# Side-chain substitutions at the interface of a nanobody and a TIGR02453 family protein

The target was a TIGR02453 family protein from Caulobacterales.

Target sequence: MTRSAFPGFAAADLAFLTGLAAHNDREWFTAHRAVYDERLKPTLSALIDALNGAFAARDLPLAGDPKKSVFRIHRDVRFSKDKRPYKTHVSATLTRDGQKLSPGLVYVHIEPEGGPAPAFDPETIDPLDPSTLPSAQAAETGYAGSGPFAAAGFYLSERPHIDAFRRAIVADPKGWAAVEKALTAKGLPLEPGEPTKRMPKGFEDQAGGPLEAALKRTRWLVRRPLTGTEIGGAGLADIIADFVADARPLLVFGWKALR

Starting nanobody, numbered sequentially along the chain: EVQLVESGGGVVQPGGSLRLSCAASGFTFSENWMSWVRQAPGKGPEWVSRISADGDSKYYADSVKGRFTISRDNSKNTLYLQMNSLRPEDTALYYCARWDFDDNRWDSSSQGTLVTVSS

Backbone model:
């Protein structure tokens, strides 16, 4: 059985991200870059290949490219208050045509499981020295990020696409209600989706009605939080693919809306 | 690797014009919103303009509206900023940036191009 080119994210490799969060500077990154280049990034590429297989097995029309679908770890800090030059996660998207940002995507976000601030000095973490690593499962050793997750749906930043999704909801309110019901039955409530404060222009006649909350969204996404155990296991692609299969009603609705 | 390379800066008198270019490589340019950001000497960065992936939606900061025009050519992976009626307060280092979906912020890996409007 050769299914598993993806072995799970090793705790020592994820500790690179914890160490980067504690020592977010070029000198530290350069000194430890081999873990990122030779272990963490290739493991994410292997997950993308495993996801391609898991989606095909479920007749989900989604794919990614092990190189092109991966987001870079570098930041440009000139434009933000957060001056840390590196992201503290690795991530990828999978879409219908393999383009990174095509409408209707699956986003995979890998970082250590979050938790309380560590009781030890984070300056002493060295991902290349296992004796300095906190236990990934210990409550006292936390990573201050959001934690790992997968997401599926429509991250739309172009107004014509957002408005097309809105028009599809208005044109088929029963079909949209069925999507919401199917998601709720699977425990996948829609994320708030960065809603507008006021009704969107051109949809004011829906104010106060049953579609108001849906129409105020600019994104229509569901997410599945992942655990440290799940991201460390070889079965992660199947876990994510089962989640995406549960999100299929949303994906099909939005793909039709954006034809 | 992702690269953004700006060009077209220079010294110009008030009231003059310049056209900035930004050559992009290492990512799918046509899928990305792009923007221009500038940083005047001794000041923080200021967003100038942005353009949608297909080029149909364009937005401008109030300080440049009516004077600057953003455009793109997806077949050449190039972003443009046409700057007319330049003023001394437009003096800055100009960067192009792409939207980073993963991190929800504008991202540039470039050195910028210097525009000096001398009085």
């Amino acid at each position: 059985m050769t299914r598993s080119a993806f072995p799970g994210f090793a705790a020592a490799d994820l500790a690179f991200l914890t160490g980067l969060a504690a020592h977010n500077d070029r000198e530290w990154f350069t000194a430890h870059r081999a873990v990122y280049d030779e272990r963490l990034k290739p493991t994410l590429s292997a997950l993308i290949d495993a996801l391609n297989g898991a989606f095909a097995a479920r007749d989900l029309p989604l794919a990614g490219d092990p190189k092109k679908s991966v987001f870079r770890i570098h930041r440009d800090v000139r434009f933000s208050k957060d001056k840390r030059p590196y992201k503290t996660h690795v991530s990828a998207t999978l879409t219908r045509d393999g383009q990174k940002l095509s409408p209707g995507l699956v986003y995979v976000h890998i970082e250590p499981e979050g938790g309380p601030a560590p009781a030890f000095d984070p300056e002493t973490i060295d991902p290349l020295d296992p004796s300095t690593l906190p236990s990934a499962q210990a409550a006292e050793t936390g990573y201050a990020g959001s934690g790992p997750f997968a997401a599926a749906g429509f991250y739309l930043s172009e107004r014509p696409h957002i408005d097309a999704f809105r028009r599809a909801i208005v044109a088929d309110p029963k079909g949209w209600a069925a999507v919401e019901k199917a998601l709720t039955a699977k425990g996948l409530p829609l994320e708030p989706g960065e809603p507008t404060k006021r009704m969107p222009k051109g949809f004011e006649d829906q104010a106060g009605g049953p579609l108001e909350a849906a129409l105020k969204r600019t994104r229509w996404l569901v997410r599945r939080p992942l655990t440290g155990t799940e991201i460390g296991g070889a079965g992660l692609a199947d876990i994510i693919a089962d989640f995406v299969a549960d999100a299929r009603p949303l994906l099909v609705f939005g793909w039709k809306a954006l034809r | 690797e992702v690269q953004l390379v700006e060009s077209g800066g220079g010294v110009v008198q008030p009231g003059g014009s310049l056209r900035l270019s930004c050559a992009a490589s290492g990512f799918t340019f046509s899928e990305n919103w792009m923007s221009w950001v500038r940083q005047a000497p001794g000041k923080g960065p200021e967003w100038v303009s942005r353009i949608s992936a297909d080029g149909d939606s364009k937005y401008y900061a109030d300080s440049v509206k009516g004077r600057f025009t953003i455009s793109r050519d997806n077949s050449k992976n190039t972003l443009y900023l046409q700057m007319n009626s330049l003023r001394p307060e437009d003096t800055a280092l100009y960067y192009c940036a792409r939207w980073d979906f993963d991190d929800n912020r504008w991202d540039s890996s470039s050195q910028g191009t210097l525009v000096t409007v001398s009085s």

Nothing was measured experimentally, and all structures and binding effects described here were computational predictions.

## Polar contacts across the CDR loops

The first variant carried T28→N in CDR1, where the threonine only grazed Q99 of the target. When this substitution was modeled, the stability of the complex was essentially unaffected. The asparagine formed a hydrogen bond to target Q99, but this may have been worth little more than the bonds to water that it replaced. The starting design remained the template, the design on which variants were built and against which they were judged.

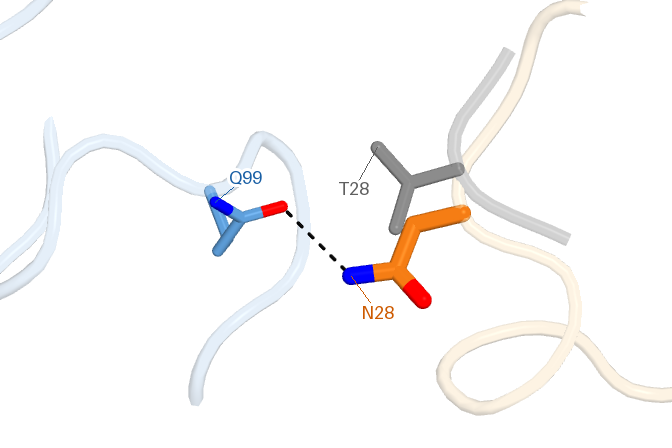
T28→N beside target Q99, with the old side chain in gray, the new one in orange and target residues in blue. The close-ups each come from a single predicted structure, whose polar contacts are dashed; the description keeps to bonds found in a majority of the models.

A53→P in CDR2 was combined with R105→F in CDR3. The backbone of A53 had hydrogen-bonded to target E158, while R105 had bonded to target S80 and lain near the like charge of target R75. On this prediction, the pair would make binding weaker, and it was not retained. The variant could not be placed reliably on the target, so its contacts offered no explanation. A phenyl ring may have suited the polar surroundings of position 105 poorly, but the two effects could not be separated.

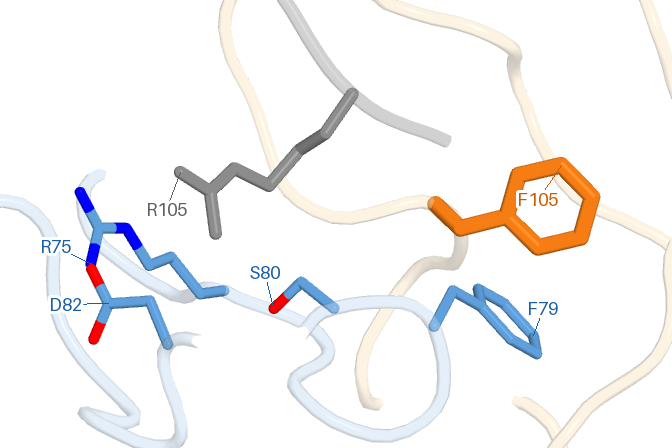
R105→F with target R75, F79, S80 and D82, the variant superimposed on the template's pose.

Two CDR3 aspartates were lengthened together by D103→E and D107→E. D103 had formed a salt bridge with target R75 and rested against target K87, and D107 had paired with target R72, close to the target's acidic D76. In summary, the prediction was a setback, and the template was unchanged. No dependable binding geometry emerged. Since both charges were conserved, at least one of these sites probably depended on the shorter reach of aspartate.

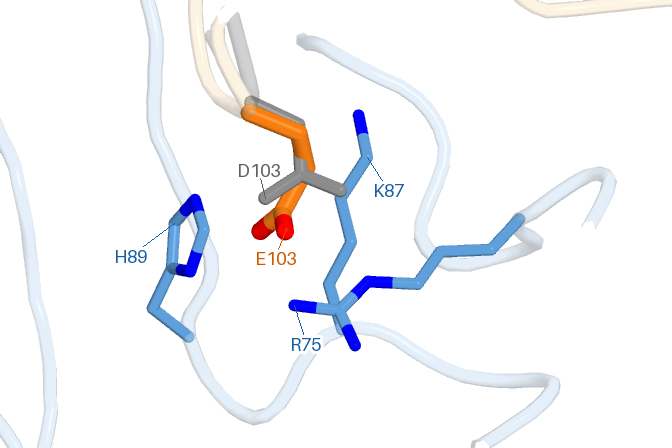
D103→E with target R75, K87 and H89, the variant overlaid on the template's pose.

E31→Q replaced an acid in CDR1 with its neutral amide. The glutamate had lain against target Q99 and hydrogen-bonded to the backbone of target K100. In this binder, the substitution boosted predicted binding, and the variant became the template. Q31 settled against target L101 and formed hydrogen bonds to that residue's backbone and to target S102. Farther away, binder R105 gained a salt bridge with target D82. An amide can donate hydrogen bonds as well as accept them, which plausibly matched this target loop better. Removing the charge may also have eased repulsion from target D97, which E31 had approached in the T28→N model.

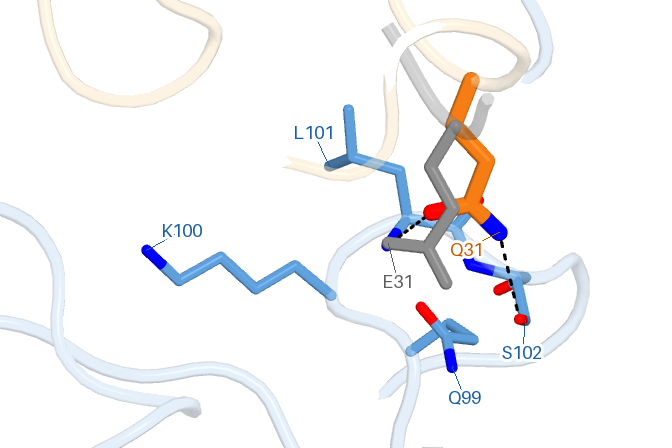
E31→Q with target Q99, K100, L101 and S102.

## The aspartates of CDR3

D102→E was paired with D107→E. In the template, D102 lay against F71 and H89 of the target, formed a salt bridge with its K87, and hydrogen-bonded to its H89, S91 and Y107. Binder D107 paired with target R72 and bonded to the backbone of target D76. The computed verdict was greatly reduced binding, and the variant was set aside. It yielded no trustworthy model of the complex. A carboxylate held from several directions probably had little room for an extra methylene group, although the change at position 107 could also have contributed.

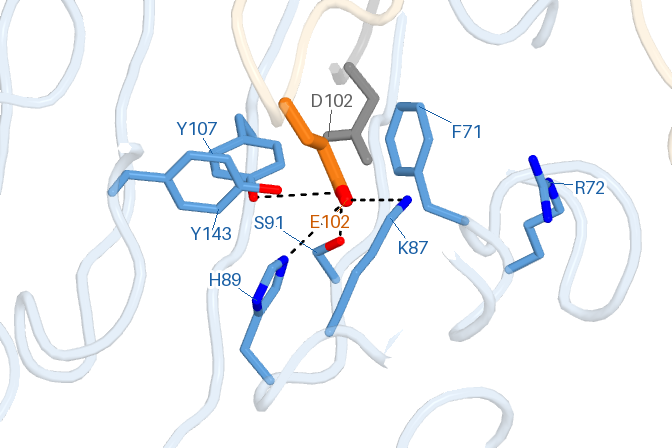
D102→E with target F71, R72, K87, H89, S91, Y107 and Y143.

The same positions were made neutral by D102→S and D107→N, replacing the carboxylates that had paired with target K87 and R72, respectively. Engineered into the template, these substitutions were predicted to loosen binding severely, and neither was kept. The binder's placement became uncertain. Serine and asparagine can form hydrogen bonds but not salt bridges, so polarity alone appeared insufficient at one or both sites.

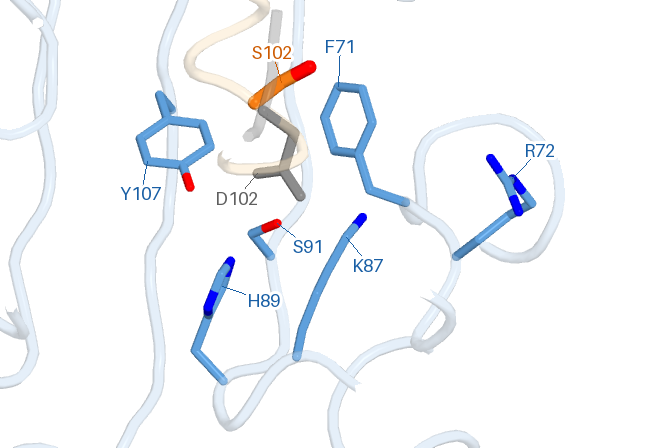
D102→S with target F71, R72, K87, H89, S91 and Y107.

D103→I was tested alone, at the aspartate that paired with target R75 and leaned on target K87. When it was modeled, the complex was strongly destabilized, and the aspartate stayed. No reliable contacts could be assigned to the isoleucine. The likely cost was the exchange of a salt bridge for a branched hydrocarbon between two positively charged target residues.

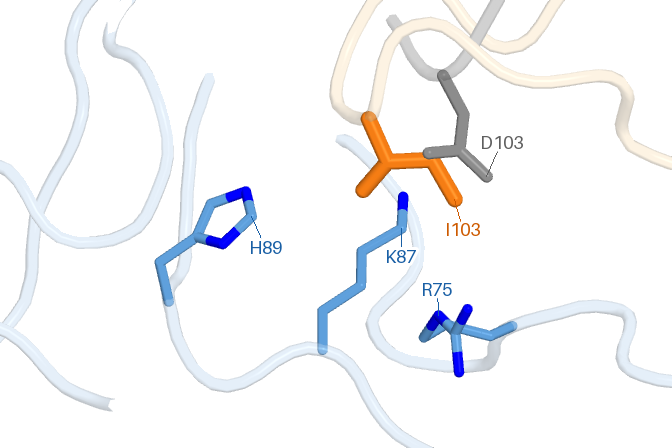
D103→I with target R75, K87 and H89.

## CDR2 and the neighboring loops

T28→E in CDR1 was introduced with S52→Y in CDR2. In the current template, T28 hydrogen-bonded to target Q99, and S52 made only glancing contact with target E158. On this prediction, the two substitutions would weaken binding, so they were not carried forward. E28 rested against target Q99 without the hydrogen bond, while Y52 lay against target S157 and E158. Binder W33 lost its bond to the backbone of target S157. The added packing apparently did not repay the lost polar contacts, though neither substitution could be blamed individually.

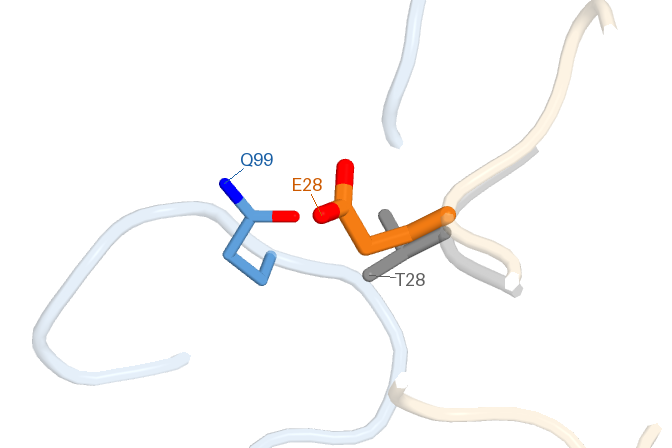
T28→E beside target Q99.

F101→Y and D102→E altered adjacent residues in CDR3. F101 had nestled among F71, L101, Y107 and Y155 of the target, and D102 had engaged the target's polar cluster of K87, H89, S91 and Y107. The predicted result amounted to a major setback, and the template stood. The calculation did not arrive at a credible arrangement of the two proteins. Every variant that replaced D102 had now fared much worse, which suggested a need for aspartate there. That residue was never changed alone, however, and burying a tyrosine hydroxyl might have carried its own penalty.

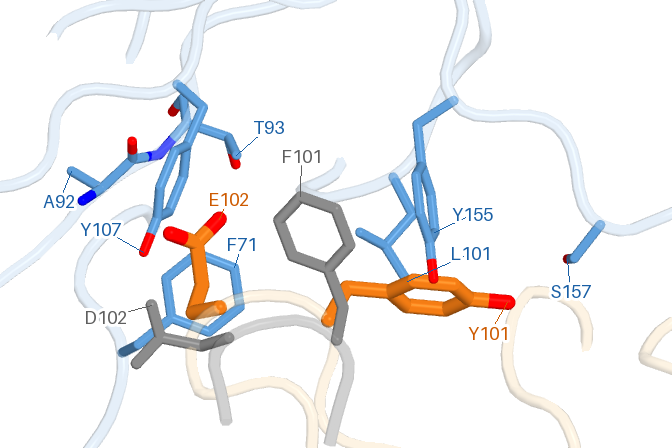
D102→E and F101→Y with target F71, A92, T93, L101, Y107, Y155 and S157, the variant superimposed on the template's pose.

A53→L enlarged a CDR2 residue that touched target E158 and bonded to it through the backbone. In this binder, leucine reduced predicted binding and was not adopted. L53 kept both interactions, and binder D107 gained packing against target D76, but Q31 lost its contacts with target L101 and S102. The local contacts therefore did not explain the result. The larger side chain may instead have nudged CDR1 away from its partner loop.

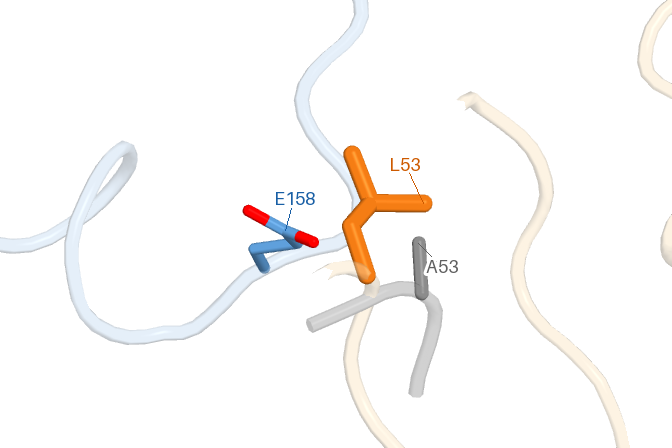
A53→L beside target E158.

## The center of CDR3 and its surroundings

N104→R and R105→S together moved an arginine one place along CDR3. N104 had only brushed target Y155. R105 had bonded to S80 and formed a salt bridge with D82 of the target, but had also pressed against its positively charged R75. The verdict of the modeling was improved binding, and this variant became the template.

The binder shifted on the target. R104 lay against target S131 and Y143, albeit near the like charge of target R219, while S105 made no consistent contact. Binder D107 now leaned on target D76 instead of bonding to its backbone, and W33 lost its bond to the backbone of target S157. New packing and relief of the repulsion from target R75 may have outweighed the lost bonds, but the gain could be credited only to the pair.

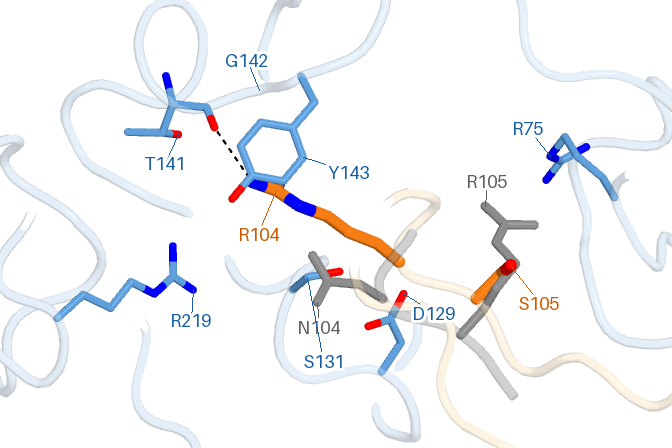
N104→R and R105→S with target R75, D129, S131, T141, G142, Y143 and R219.

T28→V was combined with R104→Y. The threonine had hydrogen-bonded to target Q99, and the arginine had lain along target S131 and Y143. Built into the template, the pair was expected to loosen binding greatly, and it was dropped. With no well-defined complex to inspect, the cause remained unclear. Valine lacked the hydroxyl of threonine, and a rigid ring may have fitted poorly where the flexible arginine had lain.

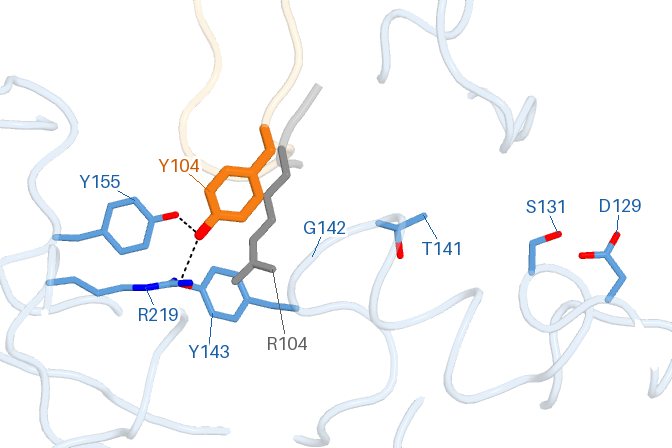
R104→Y with target D129, S131, T141, G142, Y143, Y155 and R219.

A53→P was next examined alongside F101→W. In this template A53 scarcely reached target E158, while F101 sat among target F71, L101, Y107 and Y155. When the two substitutions were modeled, the complex was stabilized, and both passed into the template.

W101 kept the partners of the phenylalanine and also reached target L105. P53 packed against target E158, which gained a hydrogen bond from the backbone of binder D54 and lost one with binder W33. The larger indole plausibly filled the hydrophobic pocket more completely, and proline may have steadied CDR2, although neither effect was isolated. Proline was evidently tolerable here, hinting that R105→F had been the liability in their earlier pairing.

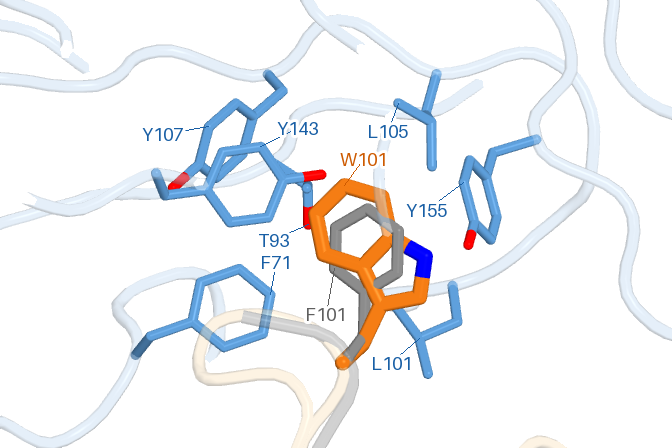
F101→W with target F71, T93, L101, L105, Y107, Y143 and Y155.

D100→E lengthened the CDR3 aspartate that, like D102, formed a salt bridge with target K87. On this prediction, the substitution would make binding far weaker, and it was rejected. The variant had no convincing docked orientation. Because the charge was unchanged and nothing else was altered, the position of the carboxylate seemed to be critical.

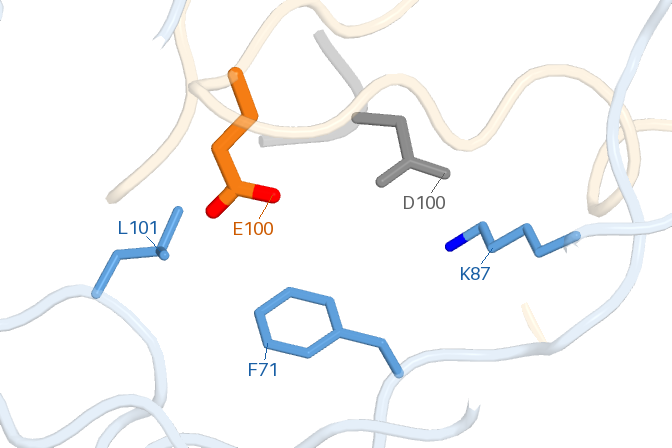
D100→E with target F71, K87 and L101, the variant overlaid on the template's pose.

Y59→I, just beyond the CDR2 loop, was paired with D100→F. Y59 had made no persistent contact with the target, whereas D100 had held its salt bridge to target K87. In sum, the calculation indicated a severe setback, and the template was retained. The binding mode could not be resolved. Loss of the salt bridge was the likelier cause, given the sensitivity of position 100, but an indirect effect of I59 could not be excluded.

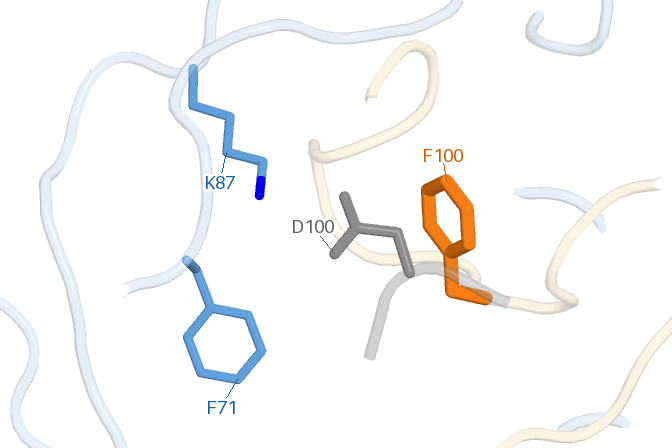
D100→F with target F71 and K87, the variant superimposed on the template's pose.

## The interface as a whole

The highest-ranked design carried E31→Q, A53→P, F101→W, N104→R and R105→S. It was predicted to bind far better than the starting nanobody, and its interface was modeled with moderate confidence.

Final sequence: EVQLVESGGGVVQPGGSLRLSCAASGFTFSQNWMSWVRQAPGKGPEWVSRISPDGDSKYYADSVKGRFTISRDNSKNTLYLQMNSLRPEDTALYYCARWDWDDRSWDSSSQGTLVTVSS

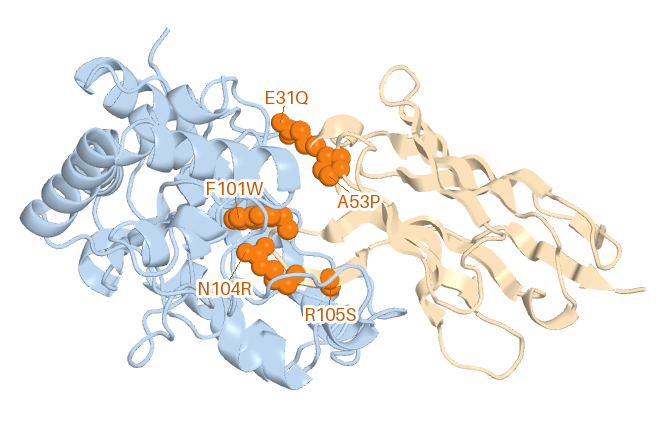
The whole final complex, with the target in pale blue, the binder in pale orange and the side chains that differ from the start as orange spheres.

The predictions favored a CDR3 that offered short acidic side chains to the target's basic residues: D100 and D102 to K87, D103 to R75, and D107 to R72. Among these aspartates, a large aromatic residue at binder position 101, tryptophan in the best design, occupied the pocket lined by target F71, L101, L105, Y107 and Y155. In CDR1, neutral glutamine was preferred to glutamate at position 31. Arginine at 104 with serine at 105 was favored as a pair, although R104 showed no steady contact in the final model, and proline at 53 was favored in the company of W101. Binder V37, P45, Y95 and W106 formed a further hydrophobic surface around target F79, whose importance no substitution tested.

Above all, the predictions favored leaving the four aspartates intact, since every variant that lengthened them, neutralized them or made them hydrophobic ranked lower. Single substitutions showed this at positions 100 and 103, whereas the evidence at 102 and 107 came from pairs. Leucine at 53 was also disfavored, as were the combinations that placed aromatic rings at 52, 104 or 105. In these models, the target accepted added bulk in its hydrophobic pocket but called for closely matched charge and side-chain length along the basic surface beside it.